Designing an antibody Fv against ribosomal protein bS6

The target is bacterial small ribosomal subunit protein bS6: MAGQNPARGGGILNKYEVVFIVRPDASEETIGQAAEKAQEQVTRNGGIILGLENWGKKKLAYELQRFSEGTYFKMDIEGPGDIVDKLARHFSLSEEVIRHQTIKPVEKKSAAP

The starting Fv, with each chain numbered sequentially, is: VH: QVQLKESGPGLVAPSQSLSITCTVSGFSLTDYAVNWVRQPPGKGLEWLGMILGSGSAKYNSALKSRLSISKDNSKSQVFLKMNSLHTDDTARYYCARSYSNALDYWGQGTTLTVSS VL: DIQMTQSPASLSASVGETVTITCRASGNIYRLLAWYQQKQGKSPQLLVYYASRLADGVPSRFSGSGSGTQYSLKINSLQPEDFGSYYCQHDVKVPWTFGGGTKLEIK

In silico complex, binder last:
Amino acid sequence: MAGQNPARGGGILNKYEVVFIVRPDASEETIGQAAEKAQEQVTRNGGIILGLENWGKKKLAYELQRFSEGTYFKMDIEGPGDIVDKLARHFSLSEEVIRHQTIKPVEKKSAAP
Amino acid sequence: QVQLKESGPGLVAPSQSLSITCTVSGFSLTDYAVNWVRQPPGKGLEWLGMILGSGSAKYNSALKSRLSISKDNSKSQVFLKMNSLHTDDTARYYCARSYSNALDYWGQGTTLTVSS
Amino acid sequence: DIQMTQSPASLSASVGETVTITCRASGNIYRLLAWYQQKQGKSPQLLVYYASRLADGVPSRFSGSGSGTQYSLKINSLQPEDFGSYYCQHDVKVPWTFGGGTKLEIK
């Protein structure tokens, strides 16, 4: 590890929704570790975890084709823009993660004081 | 050196509103989230909510209807507002910075007493 | 919302002893758990984050462990300055709920 705090005055922070799917035959331990590793990528790269939901085992559904099922996680984060590429690289190297997608949702503003 | 300091009214009557200001130094509010936590006398800690670097606020669902968190990045100030106060809202109120989700720097806290 | 059950509520121990404080979450928190120390009259201070990582300046006699729903804070070779209250907190999703606390008294 670089041994540094998140960069001060770093890039603009954005909210992201990260969905990743763990293969259906993974052990409970492997499923949990996949979520832990994904969270670690966020926090090590200047992000903050806002939520992590385990949606359980679900059938895959894509507009182009269906494949199989897997354990779905939805992770809500805030982080610098380069976190999207870093997460994608992490997931592509993860044998237990069979699909992932990161989207930038429409930003909801805080109530004015 | 990272510092946070709360200032508030001290004593407020029931049904009125609370406004507490957290003034920060040593970091930018655009880079870090700031959280609000309270502690009733002799009791434990309760997370109230936070405002993210982006300006988005998140709230404890039990209190969400009464809470508003906002900030002024240029003044390095975070604001907590709470409506419809009850005597149960008597507590010490802290602001704290998030690092790796954990709360790494805390203010000294300011005491709010809600009493008729 | 995820609830944190912390035990024991209070604990007495002698200098030099080893003590363990536990937290149980009502759901998997994926090691997003922090421990705080609060000395009487003072603000809380971060001890451990990510279940097992020591915050800067925290003595190595403190250690955190756990996974899933079960987590522990261990204090080896207890020192007089370690008395006070200890709180766990999950931060996997809002609200970031605290445990009920453990008051550690030195015999």

Every structure and every effect on binding described here is a computer prediction, and none has been measured.

What does VH G53R / VL R31M do to the starting design?

Result: The variant scores far below it. Originally, VH Gly53 in CDR-H2 hydrogen-bonds through its backbone to target Glu78, and VL Arg31 in CDR-L1 rests against target Glu36. With both replaced, no reliable complex is predicted. Arginine may crowd the close approach that glycine allows, but either replacement could be responsible.

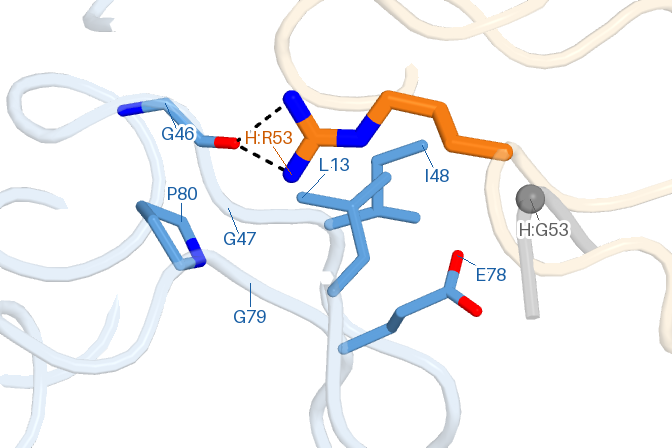
VH G53R is shown with the old residue in gray, the new side chain in orange and target residues, including Leu13, Ile48 and Glu78, in blue. Here and below, any dashes link polar atoms that lie close in one sampled model; the discussion ignores those that don't recur across predictions.

How does VL Y30L, in CDR-L1, fare?

Result: It scores far below the start, which remains the working design. VL Tyr30 lies against target Gly32, Ala35, Leu52 and Phe73, with hydrogen bonds from its hydroxyl to target Asn54 and from its backbone to target Gln39. The leucine variant cannot be placed with confidence, suggesting that hydrophobic character alone is no substitute for tyrosine's broad ring and reach.

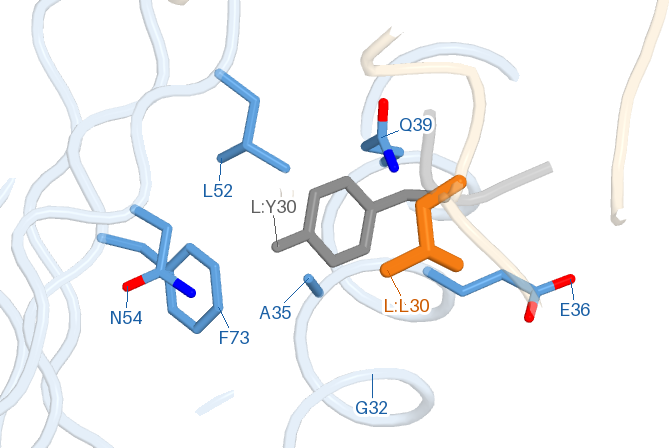
VL Y30L is shown among target Gly32, Ala35, Leu52, Asn54 and Phe73.

What happens when VH K58E reverses a charge in CDR-H2?

Result: This variant scores above the start and becomes the working design. VH Lys58 sits close to target Lys15, putting positive charge beside positive charge. Glutamate forms a salt bridge there, and turning repulsion into attraction probably explains the gain. Elsewhere, VL Tyr50 comes into contact with target Glu40.

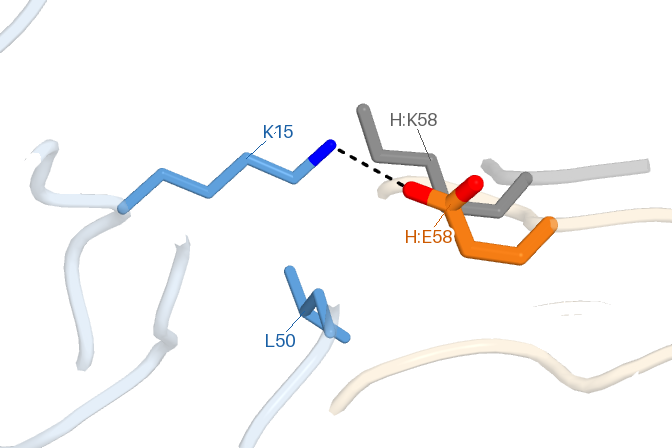
VH K58E is shown with target Lys15 and Leu50.

What is the effect of VH S54A/S56T, in the same loop?

Result: The pair scores about level with the working design and is not kept. VH Ala54 loses the serine hydroxyl's hydrogen bond to target Glu78 but retains the backbone one. VH Thr56 gives up a hydrogen bond to target Lys15 and only grazes that residue and target Lys108. Neither serine's side-chain bond appears essential.

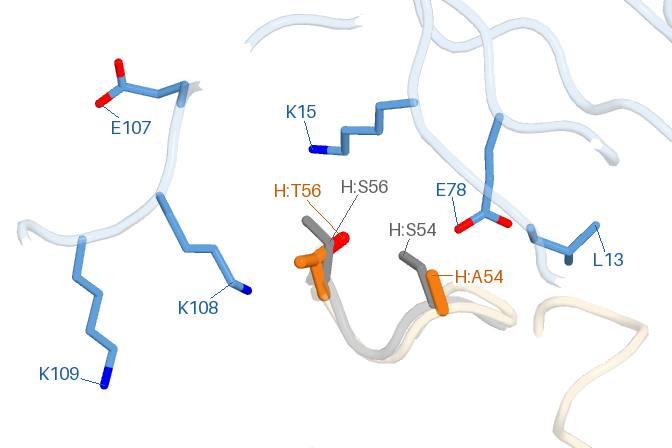
VH S54A/S56T is shown near target Lys15, Glu78 and Lys108.

How do the tryptophans of VH E58W/Y99W compare?

Result: Together they score below the working design. VH Trp58 loses the salt bridge to target Lys15 and only brushes target Leu50. In CDR-H3, VH Trp99 lies against target Gly3 and Asn5, whereas tyrosine just reaches target Gly46. VL Asp56 gains contact with target Met1, but VL Lys93 leaves target Gly51 and VL Val94 loses its backbone hydrogen bond to target Leu50. The new contacts near the target's N-terminus apparently do not repay these losses.

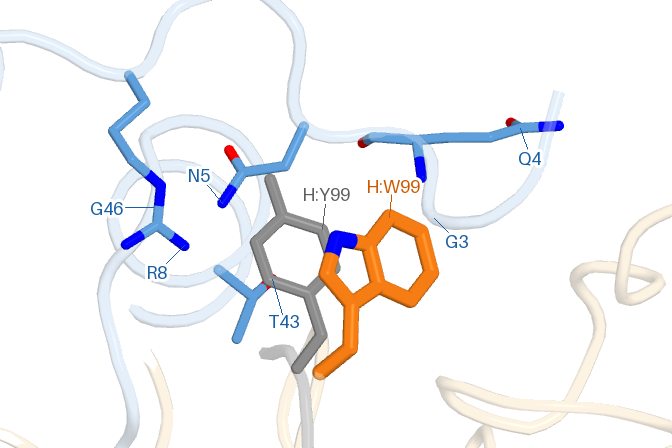
VH Y99W is shown with target Gly3, Gln4, Asn5 and Gly46.

What follows from VH Y99E/N101Y, both in CDR-H3?

Result: The variant scores far below the working design. VH Tyr99 has little target contact to lose, while VH Asn101 fits against target Ile48 and Ile49 and hydrogen-bonds to the latter's backbone. No dependable binding geometry emerges after the change. Tyrosine may be too large for the asparagine's place, though the new negative charge could also contribute.

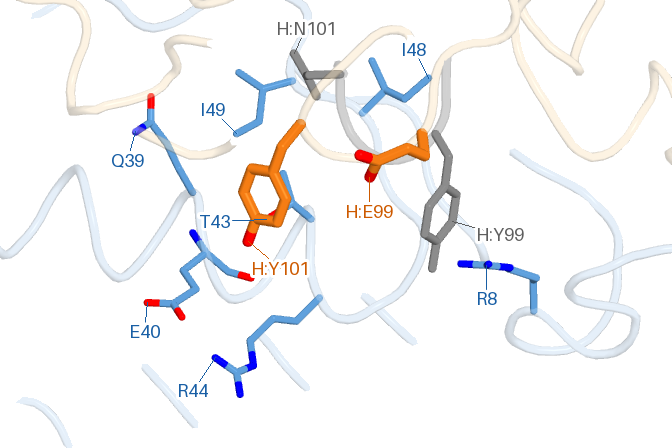
VH Y99E/N101Y is laid onto the earlier design's pose, near target Thr43, Arg44, Ile48 and Ile49.

What does VL Y30G do?

Result: Glycine scores far below the working design's tyrosine. The contacts with target Gly32, Ala35, Leu52 and Phe73 disappear, as does the backbone hydrogen bond to target Gln39, leaving only a faint touch on target Glu36 and Gln39. Taken with the leucine variant, this points to the ring as an anchor.

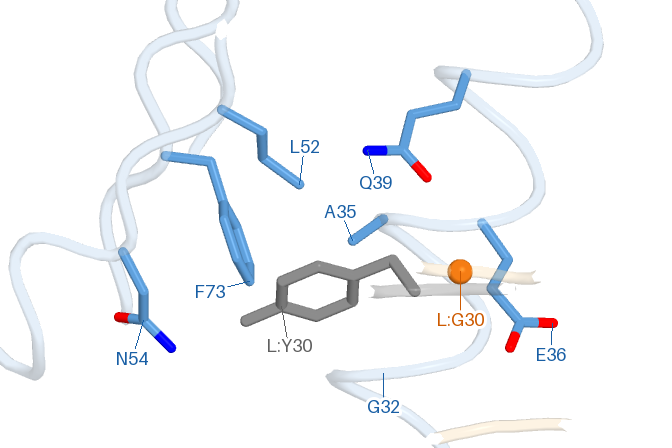
VL Y30G is shown with target Ala35, Glu36, Gln39, Leu52 and Phe73.

Where does VH F27L/S54R land?

Result: It scores below the working design. VH Arg54 keeps the backbone hydrogen bond to target Glu78 and trades serine's side-chain bond for contact with target Leu13, a hydrogen bond to target Asn14 and a salt bridge to target Glu107. VH position 27 makes no consistent target contact with either residue. The contacts do not explain the drop; losing the phenylalanine might disturb the shape of CDR-H1.

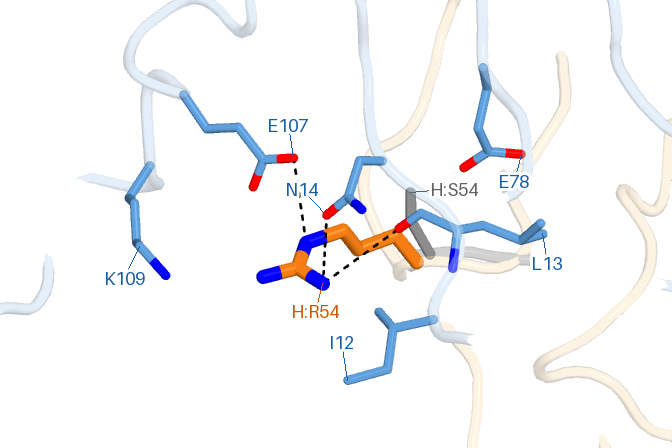
VH S54R is shown with target Leu13, Asn14, Glu78 and Glu107.

How does the design respond to VH Y32F/N101F?

Result: This pair scores far below the working design, and its placement on the target is uncertain. Phenylalanine has no polar side-chain group, so it can reproduce neither the hydrogen bond from VH Tyr32 in CDR-H1 to target Asn5 nor that from VH Asn101 to the backbone of target Ile49. An aromatic ring at VH position 101 again accompanies a large drop, though again alongside another replacement.

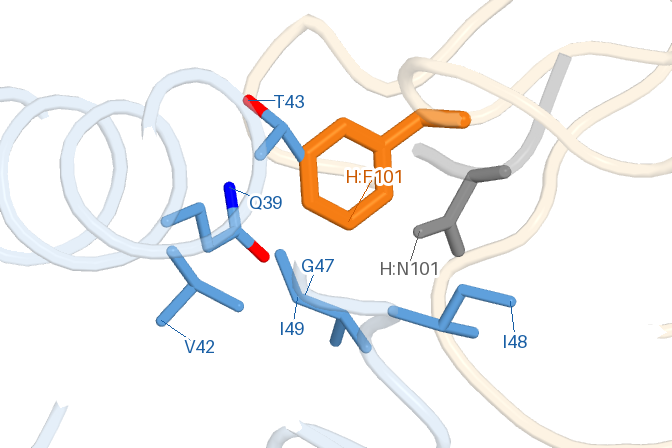
VH N101F is laid onto the earlier design's pose, beside target Thr43, Ile48 and Ile49.

What comes of VH L52Y, in CDR-H2?

Result: Tyrosine here scores far below the working design. VH Leu52 nestles against target Leu50 and Glu78, whereas the variant yields no trustworthy complex. A likely reading is that the space suits a compact aliphatic side chain and cannot take a longer, rigid ring.

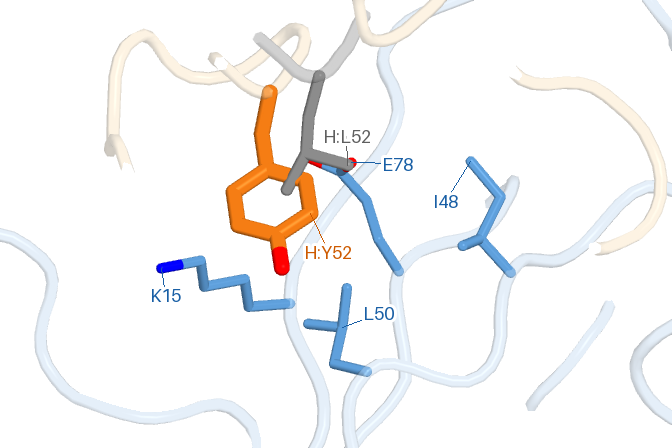
VH L52Y is shown with target Lys15, Ile48, Leu50 and Glu78.

How do the isoleucines of VH M50I / VL L32I perform?

Result: They score below the working design. VH position 50 in CDR-H2 loses its slight contact with target Leu50. In CDR-L1, VL Leu32 touches target Gln39 and Ile49, but isoleucine reaches only the glutamine. VL Val92 gains a backbone hydrogen bond to target Gly51, evidently too little to compensate. Branching nearer the backbone may fit less well at either replaced position.

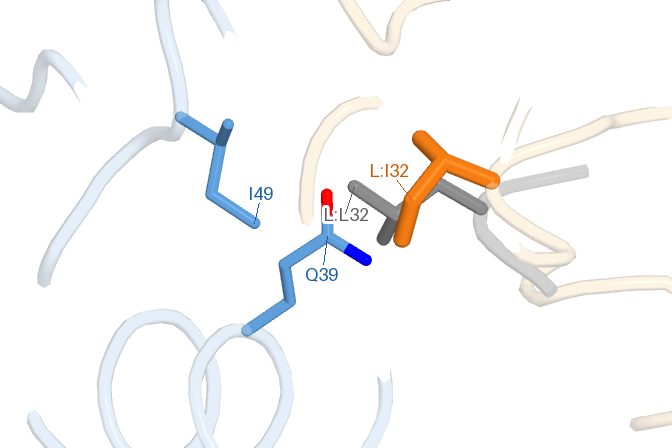
VL L32I is shown with target Gln39 and Ile49.

What happens with VH Y32F / VL Y30P?

Result: The combination scores far below the working design. VL Pro30 touches target Gln39 and Leu52 but loses target Gly32, Ala35 and Phe73. The backbone hydrogen bond to target Gln39 also goes, consistent with proline's lack of an amide hydrogen. VH Phe32 exchanges the bond to target Asn5 for contact with target Pro6, which VH Tyr99 also meets, and VH Asp31 gains target Arg8. Given the earlier replacements of VL Tyr30, its loss is the likeliest cause.

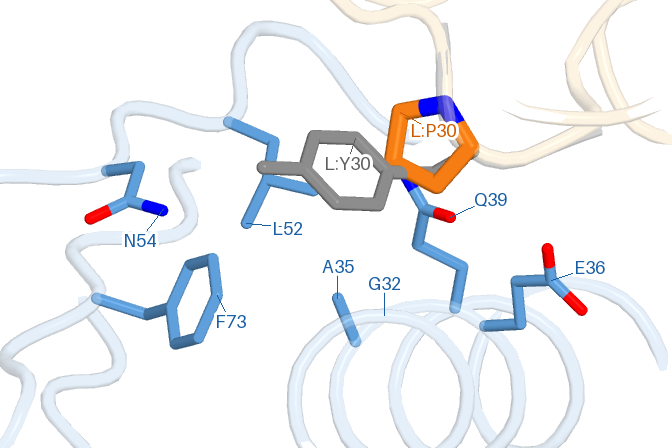
VL Y30P is shown with target Gly32, Ala35, Gln39, Leu52 and Phe73.

How does VH Y32F/Y99H compare?

Result: It scores about the same as the working design, which stays unchanged. Neither new residue holds a steady target contact, so the hydrogen bond to target Asn5 and the light touch on target Gly46 are gone. VL Tyr50 also leaves target Glu40. These contacts seem dispensable, which suggests that the earlier drops involving VH Y32F come mainly from its partners, VH N101F and VL Y30P.

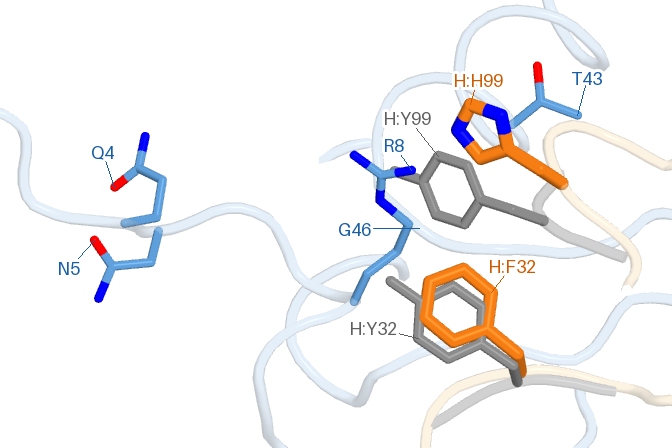
VH Y32F/Y99H is shown near target Gln4, Asn5, Arg8 and Gly46.

What is the effect of VH S98V / VL V92T, in CDR-H3 and CDR-L3?

Result: The variant scores above the working design, and both replacements are carried forward. VH Val98 settles against target Ile48, which serine hardly reaches. VL Val92 rests on target Leu52; the similarly shaped threonine hydrogen-bonds to target Gln39 and restores the backbone pairing with target Leu52 seen at the start. VH Asn101 also gains contact with target Thr43. Each replacement plausibly matches its neighbour's polarity better, but their shares of the gain cannot be separated.

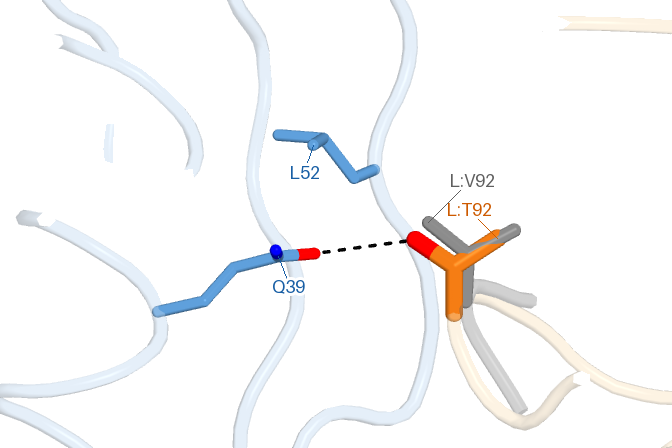
VL V92T is shown with target Gln39 and Leu52.

What does VH S100L / VL D91S do in the same loops?

Result: It scores above the working design and takes its place. VH Ser100 only skims target Thr43, while leucine lies against both that residue and target Arg44, presumably using their nonpolar carbons. VH Tyr99 gains contact with target Gly3. VL position 91 has only a glancing contact with target Ile49 before and after, although removing a charge beside this hydrophobic residue might help. Either replacement, or both, could account for the improvement.

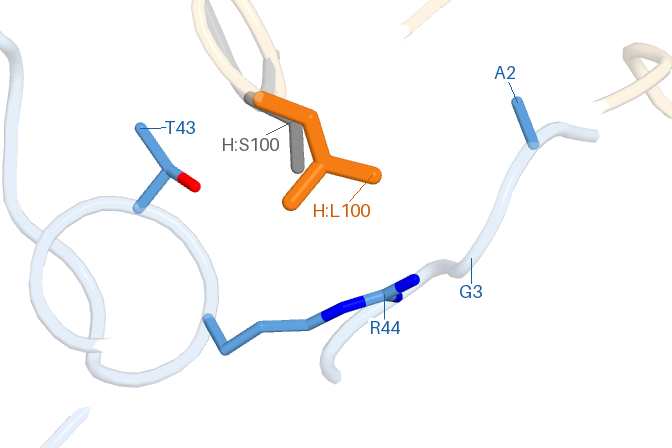
VH S100L is shown with target Ala2, Gly3, Thr43 and Arg44.

The best design overall combines VH K58E/S98V/S100L with VL D91S/V92T. It scores far above the start, and its interface is predicted with confidence. Its sequence is: VH: QVQLKESGPGLVAPSQSLSITCTVSGFSLTDYAVNWVRQPPGKGLEWLGMILGSGSAEYNSALKSRLSISKDNSKSQVFLKMNSLHTDDTARYYCARVYLNALDYWGQGTTLTVSS VL: DIQMTQSPASLSASVGETVTITCRASGNIYRLLAWYQQKQGKSPQLLVYYASRLADGVPSRFSGSGSGTQYSLKINSLQPEDFGSYYCQHSTKVPWTFGGGTKLEIK

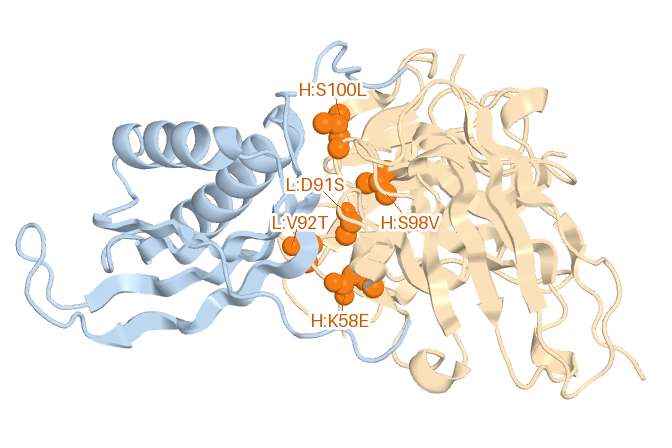
The whole final complex is shown with the target in pale blue, the binder in pale orange and the side chains that differ from the start as orange spheres.

Against this target, the predictions favor a binder that grips the strand from Ile48 to Leu52 and the neighbouring helix. Tyrosine at VL position 30 spans both, with VL Leu32 alongside. VH Leu52, VH Val98 and VL Trp96 supply hydrophobic cover for target Ile48, while VH Asn101, VL Thr92 and VL Val94 hydrogen-bond to the strand's backbone.

Around that core, they favor a negative charge at VH position 58, facing target Lys15. On the evidence of paired replacements, they also favor aliphatic side chains at VH positions 98 and 100 and small, uncharged hydroxyl side chains at VL positions 91 and 92. VH positions 32, 54, 56 and 99 appear to tolerate modest changes.

The predictions argue against replacing VL Tyr30 with a smaller, nonaromatic residue or enlarging VH Leu52 to tyrosine. Less directly, they discourage aromatic rings at VH position 101 and bulky residues at VH positions 53, 54 and 58. Extra contacts at the edge of the site do not reliably improve predicted binding, especially when central ones are lost.